# Side-chain replacements in a minibinder for a Streptomyces polyketide cyclase

The starting design was a helical minibinder of 92 residues, with no reliably predicted placement on its target, a polyketide cyclase from Streptomyces. All structures and effects on binding described here were computed rather than measured.

Target sequence: MAPQRHRYRFHGHWDLDAAPDAVYATLEAVEDYPAWWPQISCARLDRHSGTLGVRSFLPHELRLTARERRRDPRARVLEAALDGDLTGRVRWSVLPHGTGSRARFEQDVELRDPGMRRWAPLARPVFRAAHSWVMRRGRRGLRRRLERPAAGI

Starting binder: SKRYEFVKSLTPEQREILLKDKEEAAAENKEFIVKFIDEVAEVARKSVNSEEEEAELFKWLRKGLKFFLKLLSEELDTVKAVEEVKKEEAAQ

Predicted starting complex, target first:
Amino acid sequence: MAPQRHRYRFHGHWDLDAAPDAVYATLEAVEDYPAWWPQISCARLDRHSGTLGVRSFLPHELRLTARERRRDPRARVLEAALDGDLTGRVRWSVLPHGTGSRARFEQDVELRDPGMRRWAPLARPVFRAAHSWVMRRGRRGLRRRLERPAAGI
Amino acid sequence: SKRYEFVKSLTPEQREILLKDKEEAAAENKEFIVKFIDEVAEVARKSVNSEEEEAELFKWLRKGLKFFLKLLSEELDTVKAVEEVKKEEAAQ
């Protein structure tokens, strides 16, 4: 299978000074993401799906539907299928790491936004930058939620 | 200002958490802005073949820079507000 100009694969991890079950539970509670990950908005549609909005420096919010594919608290794996402005799948795996946790993410998505698709070769570094920034903000938000007392900020 | 009054309404502990958060965010934004500019420059060199493509790339660059510079400005203004409130309370 040849790579497509609109397809992106992201891998990485967030290391957290928190127990793996606490990290897993926080990542599992997608409806609470806006409380620690300001770039994410969400609303539940039913038990296994919801809408997501992802804000960055791009002109408009990316809007998605996410459908649960795997919710496995014993293996600490979460997986969802995405459809909308991004189509594909995302996965979290939470592992013990040192005295804390490693939350691995894997994301394999196709960008469906018409403006970014039209200018795809020029838009790739822009989209990668937006993704990197959103993920870094999420990492900081999750660390703040789990490694520090709540501040009411 | 609204920012100053918000910061003044926080406990000293909350202000330290806010300060650290915004200082880290500003540092990350500065590094990110440099990397973003470098990546756009590379695309311009390797992939732009017309004045239309060049204009479109600069439009995207301008929008991204405005967004991140505004965020950086707001982060730095919050840091200043925390420092001003701390100085005011220390003088009492």

Each candidate was made from, and compared with, the best design so far.

## N29F, E39I, E52L and E56L

Four polar binder residues became hydrophobic, two in helix 2 and two in helix 3. Predicted affinity was lower. The binder still had no settled position, so contacts could not explain the loss.

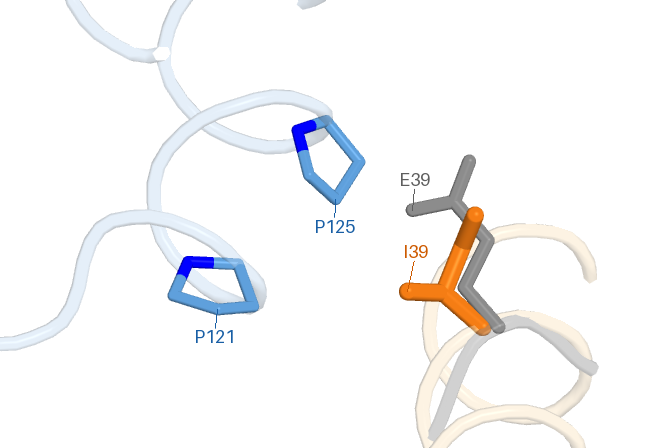
Binder replacement E39I with target P121 and P125, showing the old side chain in gray, the new one in orange and target residues in blue. These views use one predicted model apiece and draw its polar contacts as dashes; the description keeps to bonds found in a majority of the models.

## E13D, E24D, E53R and F67Y

This candidate shortened two acidic side chains in binder helix 2, and reversed a charge and added a hydroxyl in helix 3. The set was predicted to weaken binding, and placement stayed uncertain.

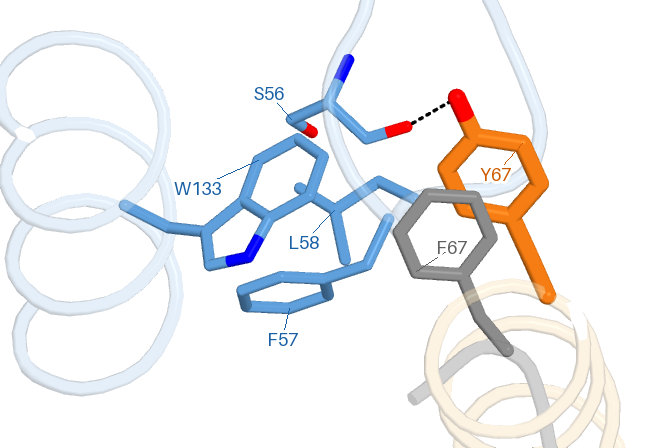
Binder F67Y with target S56, F57, L58 and W133.

## K20W

A flexible lysine in binder helix 2 became a bulky tryptophan. Predicted affinity fell, with no dependable structure of the complex to suggest why.

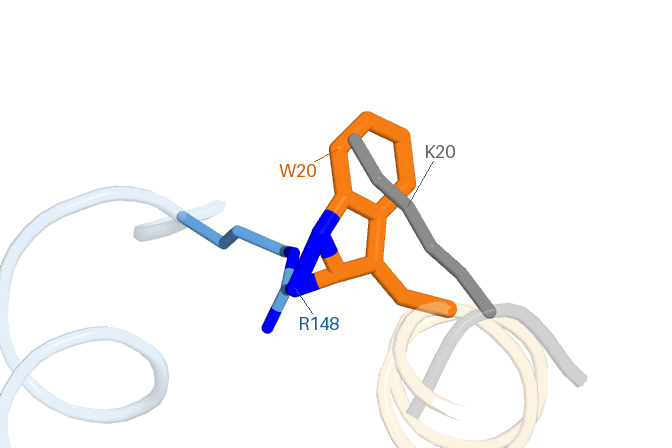
Binder K20W with target R148.

## E28R, F32R, F67K and L71I

Binder helix 2 received two arginines, and helix 3 a lysine and an isoleucine. Binding was predicted to weaken. Trading two aromatic rings for charges may have been costly, but the docking remained unresolved.

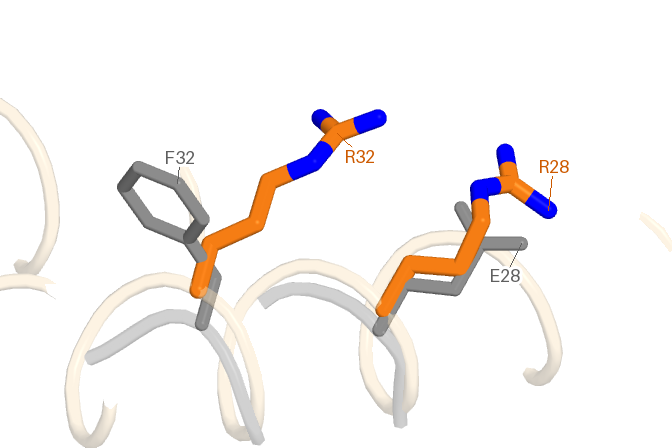
Binder F32R and E28R, with no target residue close enough to draw.

## D21G, E28K, V43A and F68G

Three side chains in binder helices 2 and 3 were trimmed or removed, and one charge was reversed. Predicted affinity was lower, and no clear binding mode emerged. Glycine tends to destabilize helices, which may have contributed.

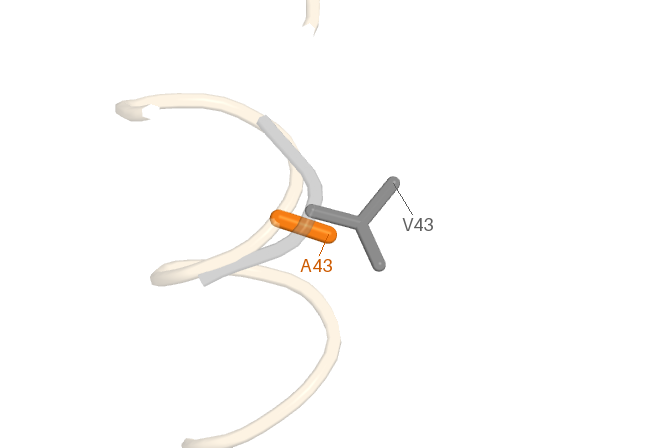
Binder V43A, with no target residue within drawing distance.

## F68E

A phenylalanine in helix 3 of the starting binder became glutamate. Predicted affinity was far higher, and the binder now took a defined position. Its E68 formed a salt bridge with target R137, and both hydrogen-bonded to and lay against target W133.

A carboxylate probably suited this site because it could pair with arginine and accept a hydrogen bond from tryptophan. F68E was carried forward.

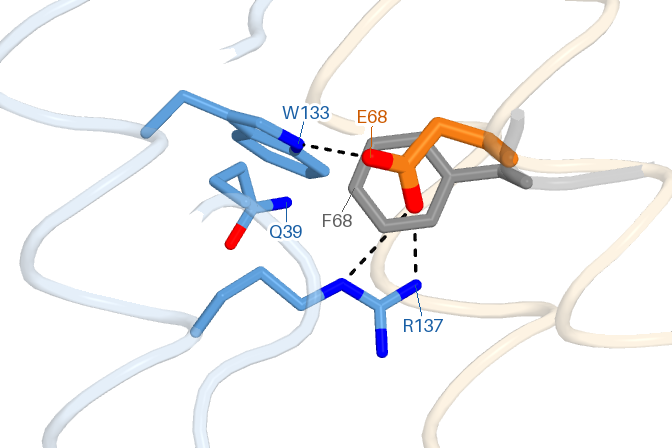
Binder F68E with target Q39, W133 and R137.

## Q14R, E24I, F32L and L57F

In binder helix 2, Q14 had grazed target I153, E24 had paired with target R148, and F32 had rested on target W133, R137 and R140. In helix 3, L57 had brushed target L122 and V126. Replacing all four lowered predicted affinity.

The binder shifted. Its R14 hydrogen-bonded to the backbone of target A151, I24 met target R140, L32 touched target W133 and R136, and F57 reached target W119, L122 and V126. Losing a salt bridge and the ring at position 32 may have outweighed these gains, though no replacement was isolated.

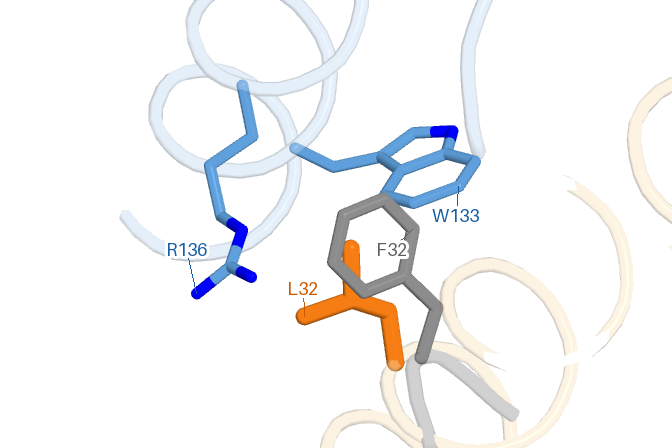
Binder F32L with target W133 and R136.

## V43A

Binder V43, in helix 2, had sat against target P125. Trimming it to alanine was predicted to weaken binding greatly, and the binder lost its defined placement. This small hydrophobic contact apparently helped hold one end of the interface.

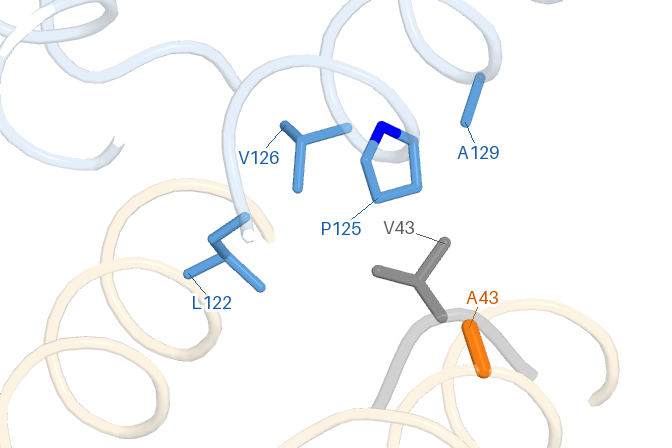
Binder V43A with target L122, P125, V126 and A129.

## F32R

Arginine replaced the binder ring that lay against target W133, R137 and R140. Predicted affinity was far lower, and the docking became uncertain. A positive charge was probably repelled by the target's arginines, whereas phenylalanine could nestle along them.

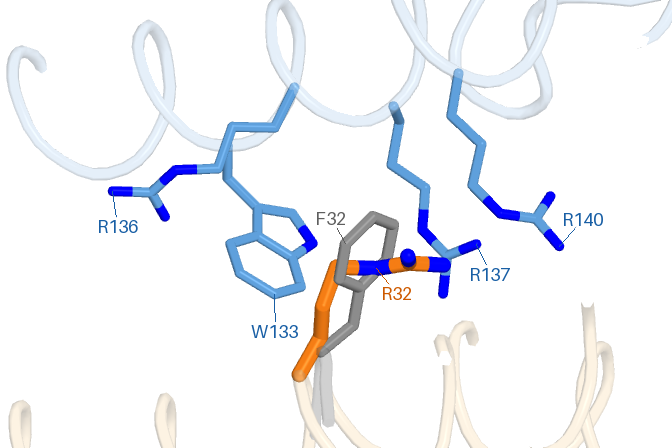
Binder F32R with target W133, R136, R137 and R140.

## E68Q

Binder E68, the partner of target W133 and R137, became glutamine. Predicted affinity dropped sharply, leaving no reliable placement. Glutamine is similar in size and can still hydrogen-bond, so the negative charge was the likely requirement.

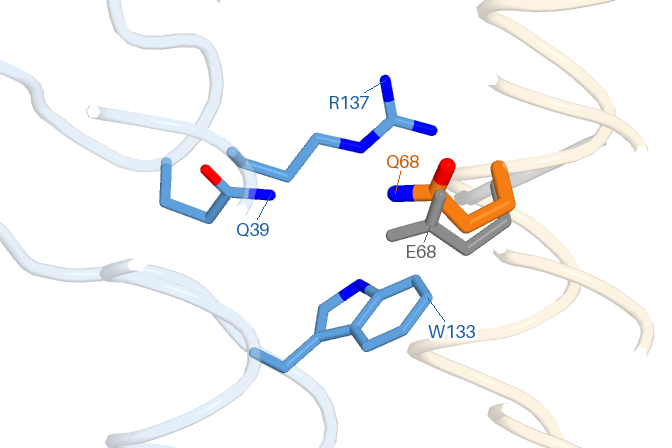
Binder E68Q with target Q39, W133 and R137.

## E68K

The same binder glutamate became lysine. Binding was predicted to be much weaker, with no settled position. A positive charge near target R137 would plausibly turn attraction into repulsion.

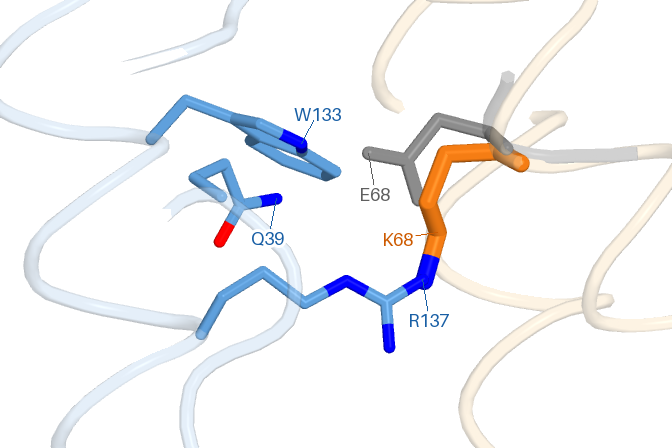
Binder E68K with target Q39, W133 and R137.

## K35S

Binder K35, in helix 2, had leaned on target W133. With serine there, predicted affinity was essentially unchanged. S35 only skimmed target R136, and contacts elsewhere were both gained and lost. The lysine seemed dispensable, but the replacement was not kept.

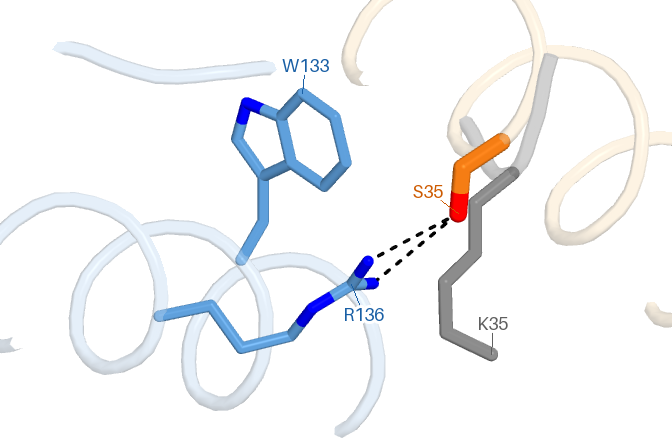
Binder K35S with target W133 and R136.

## K22N

Asparagine replaced binder K22, a helix 2 residue near the similarly charged target R144. Predicted affinity was far lower, and the binder's position became unclear. Removing a repulsion might have been expected to help, so the contacts did not explain this result.

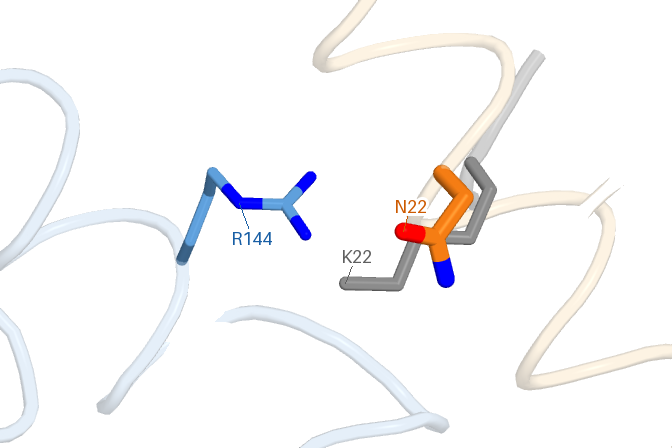
Binder K22N with target R144.

## F67Y

Binder F67, in helix 3, had rested on the target loop residues P38 and Q39. Adding a hydroxyl was predicted to weaken binding greatly.

Y67 hydrogen-bonded to target Q39 and lay against target W133, while binder I17, D21 and A25 each lost a contact. The new bond may not have repaid the loss of packing on the loop and the disturbance elsewhere.

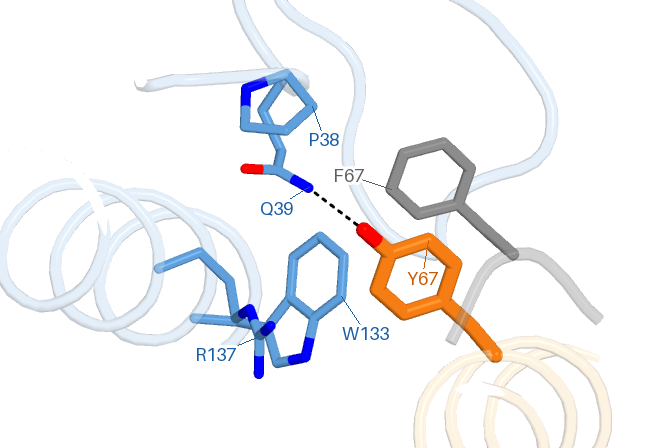
Binder F67Y with target P38, Q39, W133 and R137.

## D21E, A41L, F67K and L71I

Binder D21 had formed salt bridges with target R144 and R148 and touched target A150. Binder A41 had no consistent partner, while F67 and L71 both met target P38. Together, the replacements gave far lower predicted affinity and no dependable docking. Disturbing the salt bridges, the loop packing or both could have been responsible.

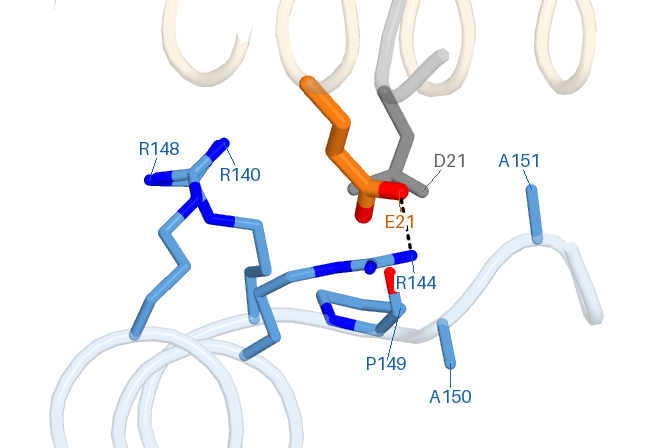
Binder D21E with target R140, R144, R148 and P149 to A151.

## N29W

Binder N29, in helix 2, had hydrogen-bonded to target R137. Tryptophan in its place was predicted to strengthen binding.

W29 settled against target W133 and the binder shifted. Its D21 gained a salt bridge with target R140, and its K22 a hydrogen bond to the backbone of target I153, while its I17 lost contacts. The aromatic packing and new position were probably worth more than the old hydrogen bond. N29W joined F68E in the best design so far.

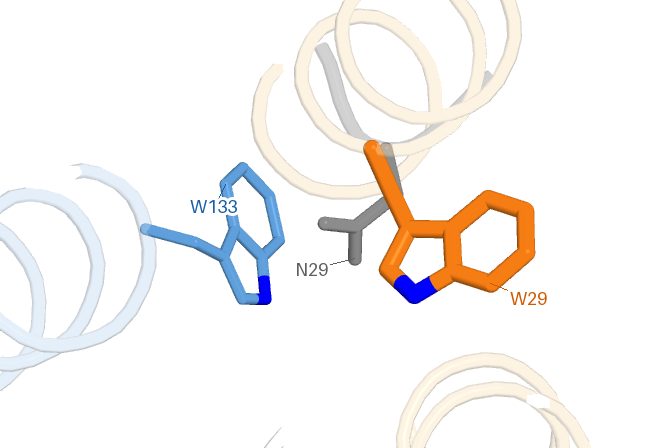
Binder N29W with target W133.

## F6Y

Tyrosine replaced binder F6, a helix 1 residue touching target I153. Predicted affinity stayed about the same. Y6 kept that contact and hydrogen-bonded to the backbone of target A150, but a bond to this probably flexible tail may have been worth little. F6 was retained.

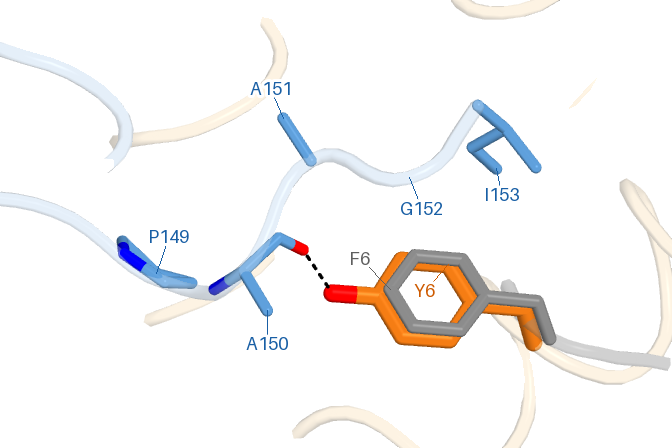
Binder F6Y with target P149 to I153.

## W29F, V40M, V43A and L57F

Binder W29 had lain against target W133, and V40 had only grazed target L122 and V126. Binder V43 had touched target L122 and P125, and L57 target W119 and L122. With all four replaced, predicted affinity was higher, and the set was kept.

Binder F29 contacted target F57 and W133, and M40 pressed against target P125 and V126. The binder's own F57 spanned target W119, L122 and V126, while its A43 made only light contact with target L122 and P125.

V43A had been very costly alone, so the larger residues at binder positions 40 and 57 may have taken over its packing role. L57F had also appeared in a set with lower predicted affinity, and no single replacement could be credited.

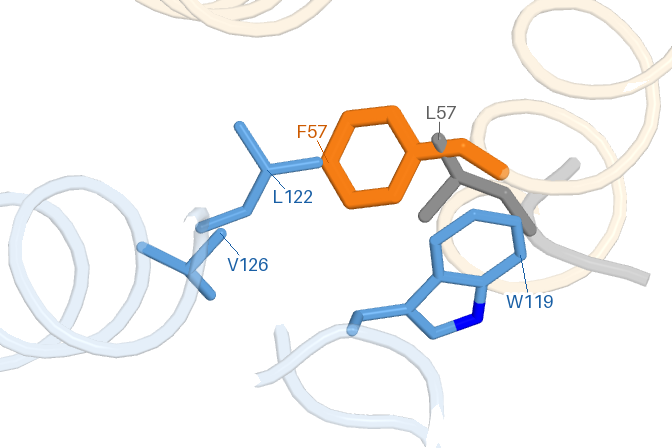
Binder L57F with target W119, L122 and V126.

## The design with N29F, V40M, V43A, L57F and F68E

This last candidate was the best overall, with a confidently modelled interface and far higher predicted affinity than the start.

Final binder: SKRYEFVKSLTPEQREILLKDKEEAAAEFKEFIVKFIDEMAEAARKSVNSEEEEAEFFKWLRKGLKFELKLLSEELDTVKAVEEVKKEEAAQ

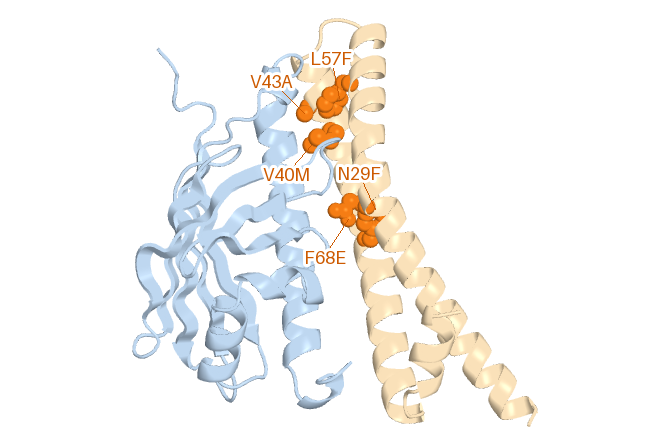
The whole final complex, with the target in pale blue, the binder in pale orange and side chains that differ from the start as orange spheres.

## What the predictions favored

The clearest preference was for glutamate at binder position 68, over phenylalanine, glutamine or lysine. Its partners changed along the way: in the final design it hydrogen-bonded to target Q39, S56 and W133, while binder E75 paired with target R137. Binder D21, E24 and E28 supplied further acidic partners for the target's R136, R140 and R144.

The favored design also placed aromatic rings at binder positions 29 and 32 against target F57 and W133, and kept phenylalanine at 67 beside target Q39. Large hydrophobic side chains at binder positions 40, 57 and 60 covered the patch around target W119, L122, P125 and V126, although their individual contributions were untested.

The predictions argued against positive charge at binder positions 32 and 68, tyrosine at 67, asparagine at 22, and shrinking position 43 without added bulk nearby. Overall, they favored acidic groups facing the target's arginines and broad hydrophobic packing, while an extra hydrogen bond alone did not ensure higher predicted affinity.